Tuning a minibinder against an ACT domain

A leucine on one of the target's helices sits against the binder, in a site where greasy side chains lie beside a group of arginines. The target is an ACT domain-containing protein from a Gemmatimonadota bacterium, and the binder is a helical miniprotein of 66 residues. All structures here are computer models, and all binding effects are predicted from them rather than measured.

Target sequence: MSVPMAYALSLHVDQDLLALGRAIGELRRRNLKVSAITLGPGADAGQARLTVIVDADEGTVEMAMRKLLKVSGVRGAMRELQ

Starting binder: SELEEAKYFLTTILSKFGVDLSILESVIDKMMAEVAKMDPEEVKRNGALILKKVMEEAKRKQEAAQ

Co-folded model of the target and the binder:
């Protein structure tokens, strides 16, 4: 059983309120506590960069990232180096 | 639903700015009623502007209440 830690995730999501909602909803459904959230412009037109800090164990975070990549409108998910 | 998830996203991002709860609910409910009238392409086109408008209105009302 891993100890929960803070992980920074960088998500590239369509600039679409519904897609952003789906991304955050996936984190909620997996019980990832979001302690910080930032929304900024994405690398490509029509995309946004959603940066979140989540408090969870590593296994939960990795599973969530795999599922996030399957969410409609989520184009990328990366764990930032801390 | 997708609208409920969108509302949750707005609630989450605004709560991190320390906006008072009653102001936050008022601004978000108003915006969600407007979003419910839009088709998906309008929401896509205006997603960032919708968020900016909501954040600005929430800050304006918070400042007026102080």
């Amino acid at each position: 059983m891993s100890v929960p830690m803070a992980y920074a995730l960088s998500l590239h999501v369509d600039q679409d309120l519904l897609a952003l909602g789906r991304a955050i909803g996936e984190l909620r459904r997996r019980n990832l506590k979001v302690s910080a959230i930032t929304l900024g412009p994405g690398a490509d037109a029509g995309q946004a960069r959603l940066t979140v800090i989540v408090d969870a164990d590593e296994g939960t975070v990795e599973m969530a990232m795999r599922k996030l990549l399957k969410v409609s409108g989520v184009r990328g998910a990366m764990r930032e180096l801390q | 639903s997708e609208l409920e998830e969108a509302k949750y996203f707005l609630t989450t991002i605004l709560s991190k700015f320390g906006v008072d709860l009653s102001i936050l609910e008022s601004v978000i409910d108003k915006m969600m009623a407007e979003v419910a009238k839009m088709d998906p392409e309008e929401v896509k086109r205006n997603g960032a502007l919708i968020l900016k408008k909501v954040m600005e209105e929430a800050k304006r009302k918070q400042e007026a209440a102080q």

That leucine is target L17. The binder's first helix lies along it and reaches across to target I37, on a strand. Each mutant is compared with the parent sequence, meaning the best design so far, and every substitution is in the binder.

With Y8E, does the binder become less sticky toward the target?

Result: Yes, it is predicted to be less sticky. Y8, in the first helix, rests on target I24 and R28. Glutamate might pair with the arginine, but it probably cannot replace the ring's broad surface, and the mutant has no reliable bound model. The parent keeps Y8.

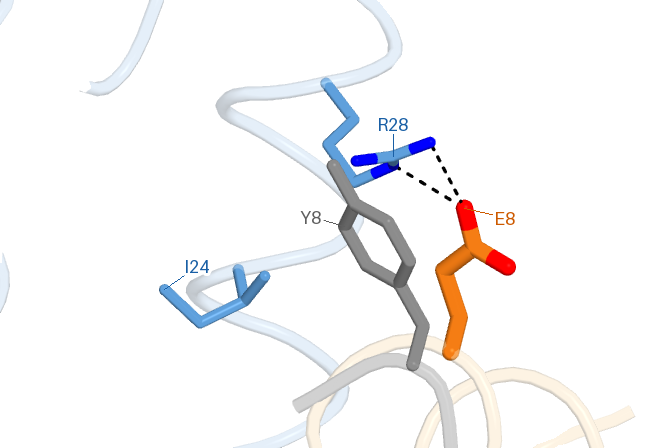
Y8E beside target I24 and R28, with the old side chain gray, the new one orange and target residues blue. These views use one predicted model apiece and draw its polar contacts as dashes; the text follows the consensus of the predictions, so the two can differ.

Does L51Y improve binding to the target?

Result: No, it makes predicted binding worse. L51, in the third helix, only grazes target L39, and the tyrosine mutant finds no convincing placement. So light a contact explains little, though the larger ring may fit poorly. L51 stays.

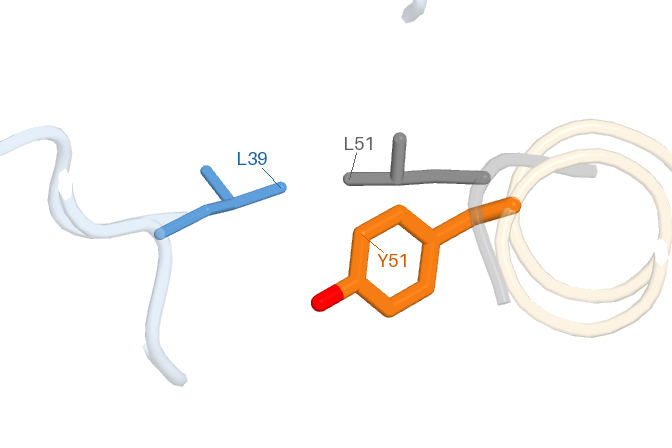
L51Y overlaid on the parent's pose, near target L39.

Does binding rise after K16S?

Result: Yes, predicted binding rises sharply. K16, in the first helix, leans on target I37, whereas serine hydrogen-bonds to that residue's backbone. A short polar side chain seems to suit this strand better than a long, flexible, charged one. K16S joins the parent sequence.

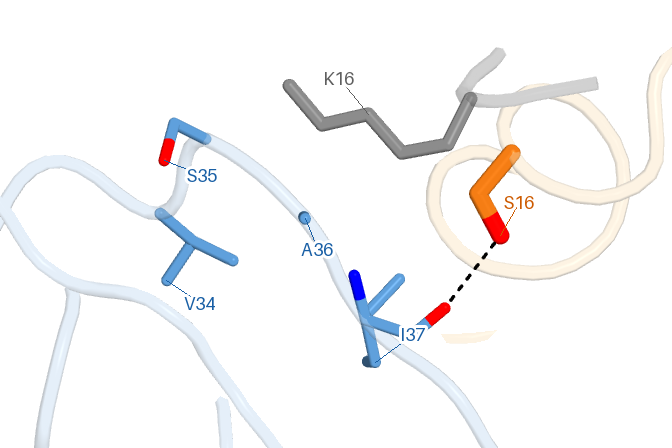
K16S beside target V34, S35, A36 and I37.

What is the expected effect of M31P on binding?

Result: It is expected to diminish binding greatly. M31 reaches from the second helix to target L17, and with proline no dependable complex emerges. Proline lacks the backbone hydrogen that a helix needs for its internal bonds, so it probably disturbs the fold. M31 is retained.

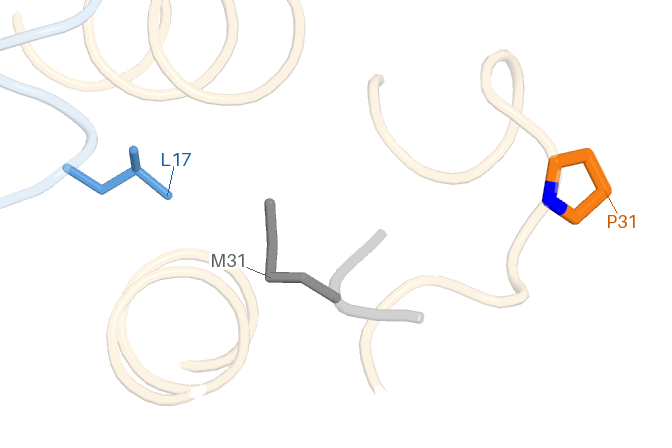
M31P overlaid on the parent's pose, near target L17.

Does S16P make this a weaker binder?

Result: Yes, a much weaker one by prediction. Proline has no hydroxyl to continue serine's hydrogen bond to the backbone of target I37, and it may also distort the first helix. The mutant cannot be placed with confidence, and S16 remains.

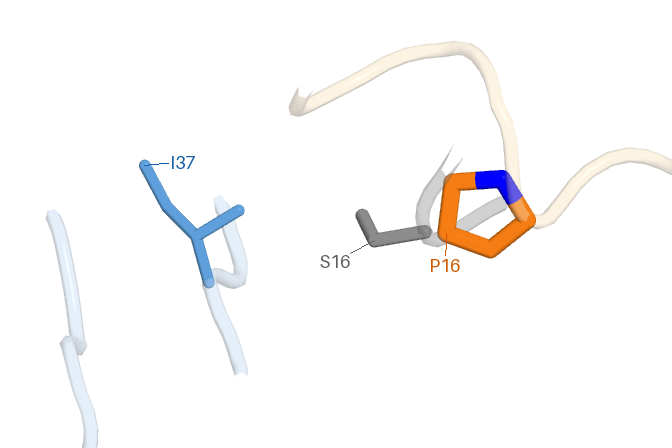
S16P beside target I37.

Would K44R make the binder worse or better?

Result: Neither, as modelled. Lysine and arginine at this third-helix position both just brush target L18. Exchanging long, positive side chains at the margin appears to matter little, and the parent keeps K44.

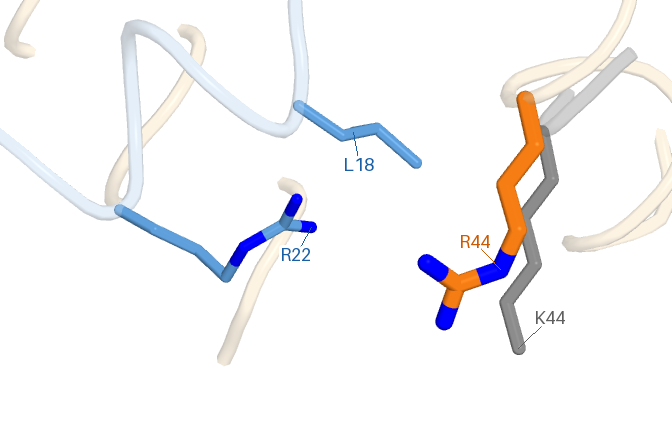
K44R near target L18 and R22.

Is the Y8G mutant less sticky toward the target?

Result: Yes, it is predicted to be far less sticky, with no trustworthy bound pose. Glycine removes the ring that covers target I24 and R28, and it also favors helices poorly. Together with Y8E, this suggests that the ring's packing matters. Y8 stays.

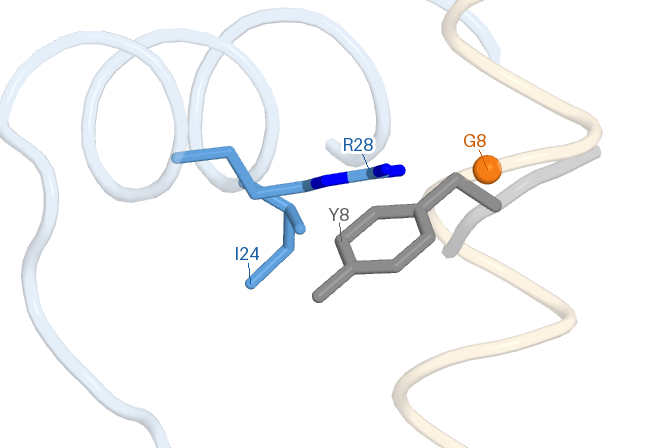
Y8G beside target I24 and R28.

Does M31I improve binding?

Result: No, the prediction is roughly neutral. Isoleucine gives up methionine's steady contact with target L17, while binder E2 gains one with target L18. The methionine contact thus looks dispensable, which supports blaming proline's earlier effect on the helix. The parent is unchanged.

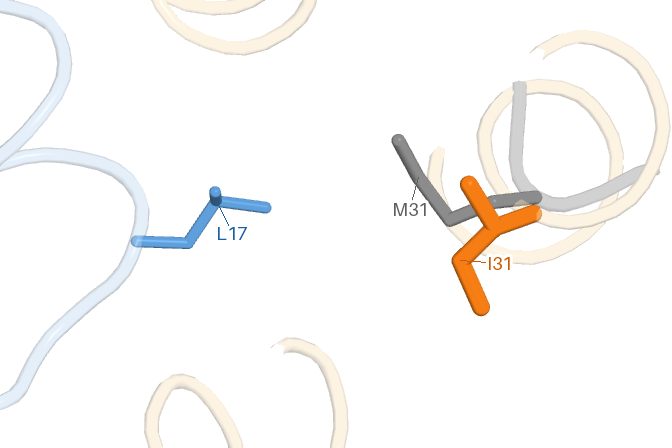
M31I near target L17.

Does binding rise after E2L?

Result: No, predicted binding falls steeply. E2, at the start of the first helix, forms a salt bridge with target R22. Leucine cannot do so, and the mutant has no well-defined pose, but this alone does not show that the missing bridge is the cause. E2 is kept.

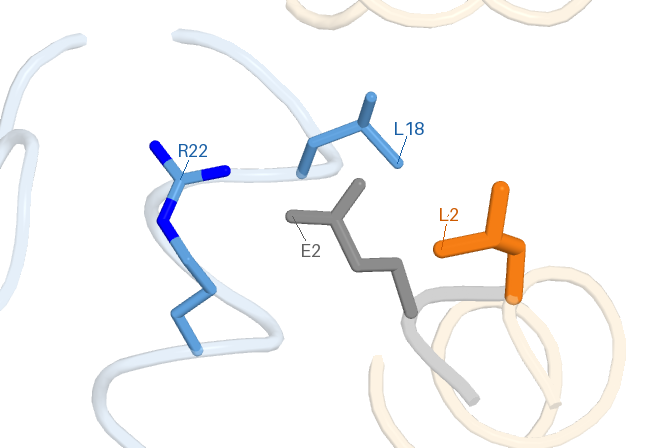
E2L overlaid on the parent's pose, near target L18 and R22.

What effect is I13Q expected to have?

Result: It is expected to diminish binding severely. I13, in the first helix, packs against target I37 and T38. Glutamine brings a polar amide to this largely greasy contact, probably without partners to compensate for leaving water. No convincing complex results, and I13 stays.

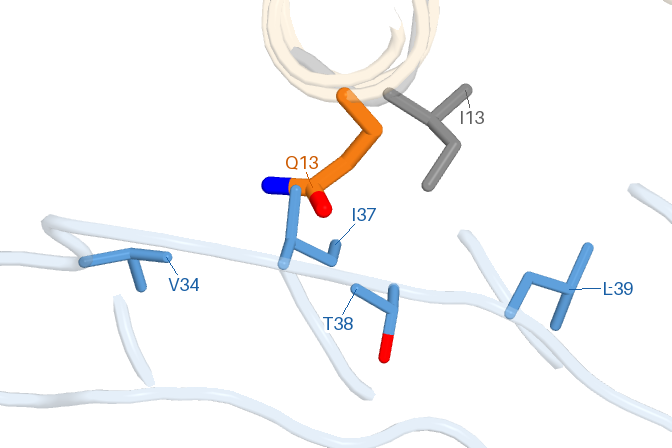
I13Q overlaid on the parent's pose, beside target V34, I37, T38 and L39.

Is the L51N mutant a weaker binder?

Result: Yes, it is predicted to be far weaker and has no reliable placement. In the present parent, L51 only skims target L20. Since both tyrosine and asparagine lose ground, leucine's size and oiliness may help seat the third helix, although its target contacts do not show this. L51 remains.

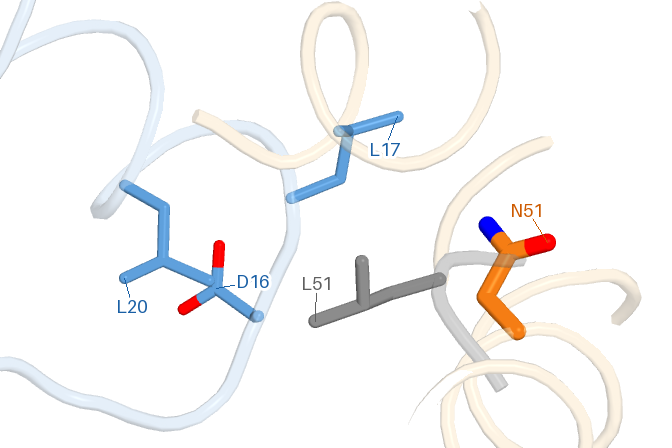
L51N overlaid on the parent's pose, near target D16, L17 and L20.

Would I50V leave the binder worse or better?

Result: Much worse, by prediction. I50, in the third helix, lightly touches target L17. Valine is just one carbon smaller, yet the bound pose becomes uncertain. That faint contact does not account for so large a loss. The parent keeps I50.

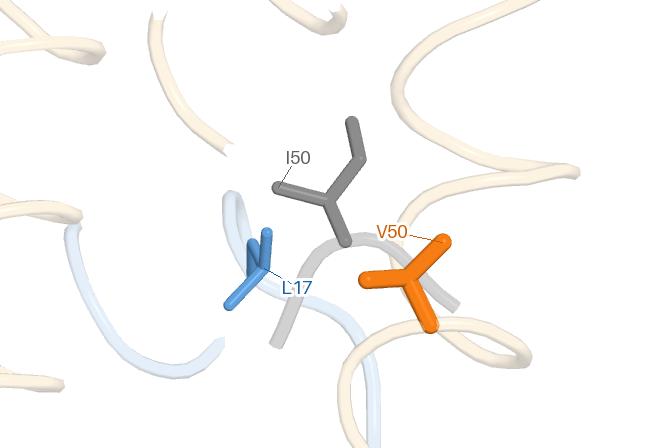
I50V near target L17.

With F9Y, does the binder become less sticky?

Result: Yes, far less sticky in the prediction. F9, in the first helix, nestles among target L17, L20, I24 and I37. Tyrosine adds a hydroxyl that probably finds neither room nor a hydrogen-bond partner in this oily pocket. The mutant lacks a credible pose, and F9 stays.

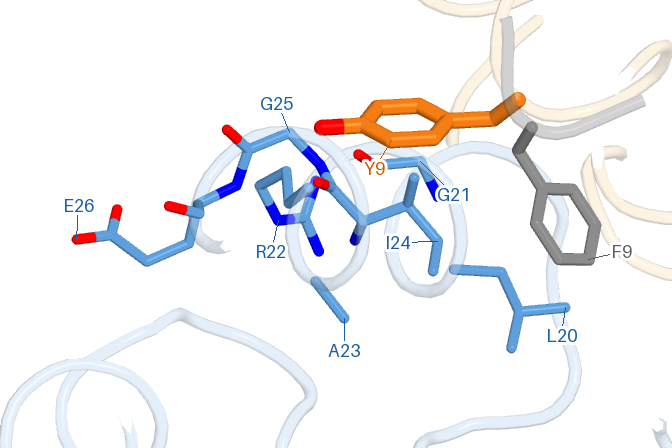
F9Y overlaid on the parent's pose, beside the target stretch from L20 to E26.

Does E5D improve binding to the target?

Result: Yes, predicted binding improves. E5, in the first helix, lies over target G21 and G25 and forms a salt bridge with target R29. Aspartate keeps the bridge and the G21 contact but leaves G25. The shorter side chain may hold the same charge in place with less loss of freedom. E5D enters the parent sequence.

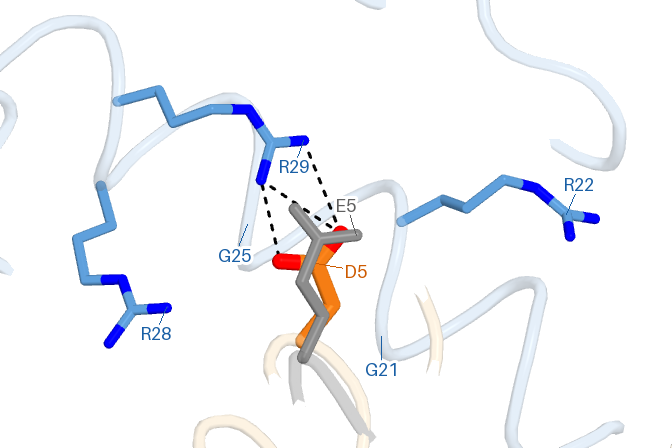
E5D beside target G21, R22, G25, R28 and R29.

Does binding rise after T12V?

Result: No, predicted binding stays about flat. Threonine and valine have similar shapes, and both rest on target I37 from the first helix. Binder S16 loses its hydrogen bond to that residue's backbone, which may offset any benefit from the greasier valine. T12 is retained.

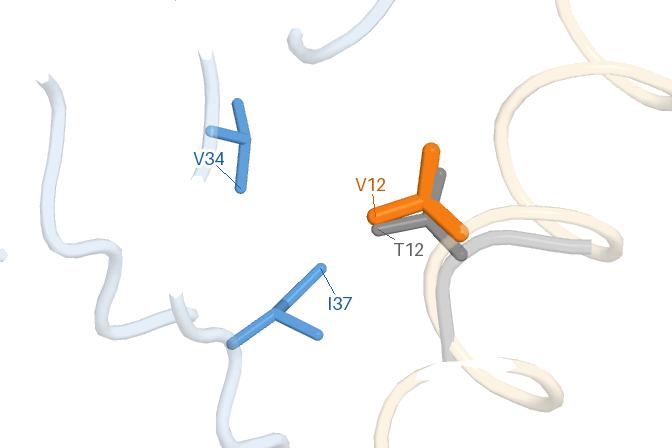
T12V beside target V34 and I37.

What is the expected effect of G47T?

Result: It is expected to enhance binding greatly. G47, in the third helix, scarcely reaches target Q15, D16 and L17. Threonine packs against them and hydrogen-bonds to the L17 backbone, apparently filling a gap. Binder V35 and V43 also gain contact with target L17, and binder F9 with target L50, while binder A48 leaves target Q15. G47T is carried forward.

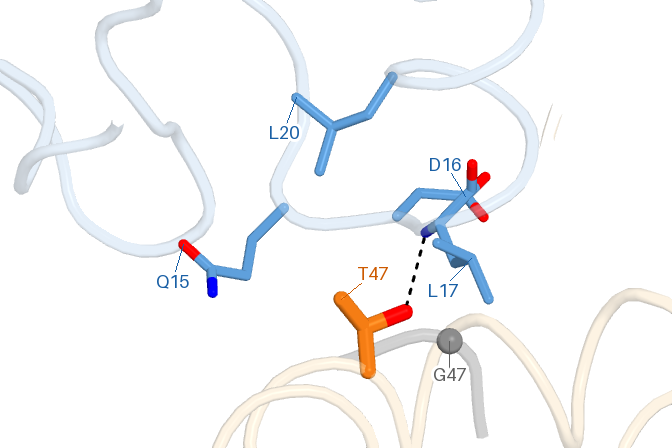
G47T beside target Q15, D16, L17 and L20.

Does T47H make this a weaker binder?

Result: Not weaker, just about equivalent as modelled. Histidine still packs against target Q15 and D16, and it hydrogen-bonds to the backbone of both D16 and L17. However, binder positions 43, 47 and 50 stop packing against target L17, and binder F9 leaves target L50. Added polar bonding may balance the lost packing. T47 stays.

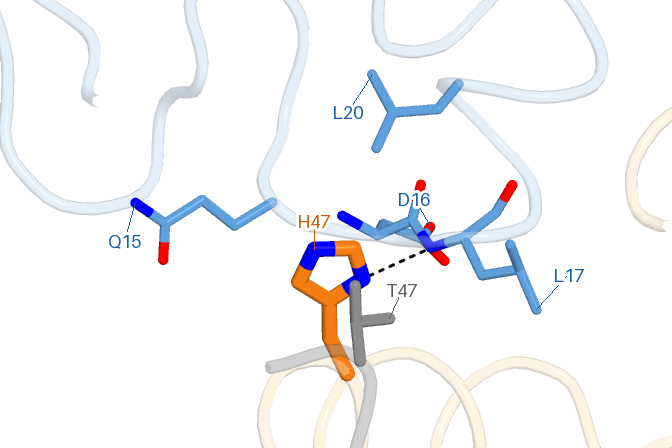
T47H beside target Q15, D16, L17 and L20.

Would E2P make the binder worse or better?

Result: Neither, by prediction. Proline gives up the salt bridge to target R22 and only grazes target L18. A helix's first turn readily accepts proline, which may be why it is tolerated here. The bridge therefore seems optional, leaving the loss with E2L unexplained. The parent keeps E2.

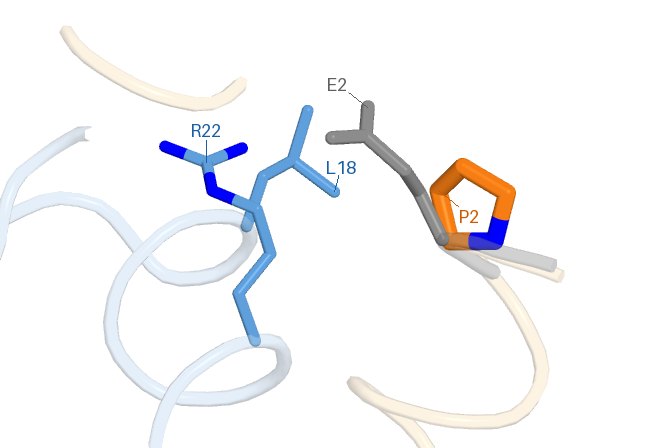
E2P near target L18 and R22.

The best design overall is E5D/K16S/G47T. Its interface is modelled with confidence, and it is predicted to bind far better than the starting binder.

Final binder: SELEDAKYFLTTILSSFGVDLSILESVIDKMMAEVAKMDPEEVKRNTALILKKVMEEAKRKQEAAQ

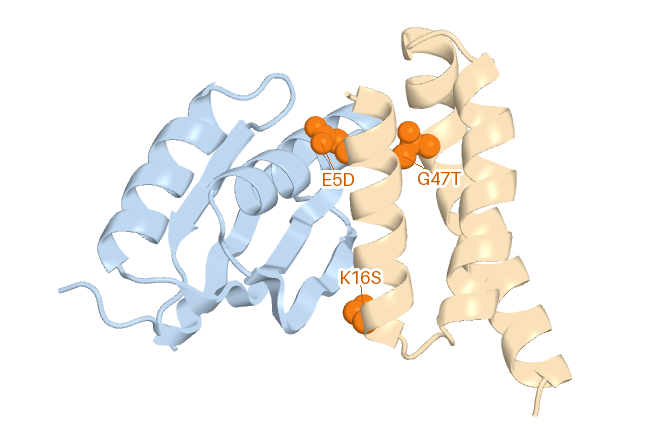
The final complex, with the target pale blue, the binder pale orange and the substituted side chains D5, S16 and T47 as orange spheres.

The predictions favor a close, greasy fit at the center of this site. Binder F9 sits among target L17, L20, I24, I37 and L50, and even an added hydroxyl is poorly tolerated. Target L17 is also surrounded by binder A6, L10, V35, V43, T47 and I50. Binder position 8 does best with its aromatic ring over target I24 and R28, and position 13 with a nonpolar side chain against target I37. Binder I50 and L51 are worth preserving despite their modest contacts.

Around that center, the predictions favor polar groups that reach the target's backbone or its charges. Binder position 47 does well with threonine or histidine bonding to the backbone around target L17. Position 16 prefers serine beside target I37, although its hydrogen bond comes and goes and is not a steady contact in the final model. Position 5 prefers the shorter acid, aspartate, facing target R29.

There is some latitude in the binder, with proline at 2, valine at 12, isoleucine at 31 and arginine at 44 all predicted to be about neutral. The changes to avoid are added polarity at 9 or 13, loss of the ring at 8, trimming of I50, tyrosine or asparagine at 51, leucine at 2, and proline at helical positions 16 and 31.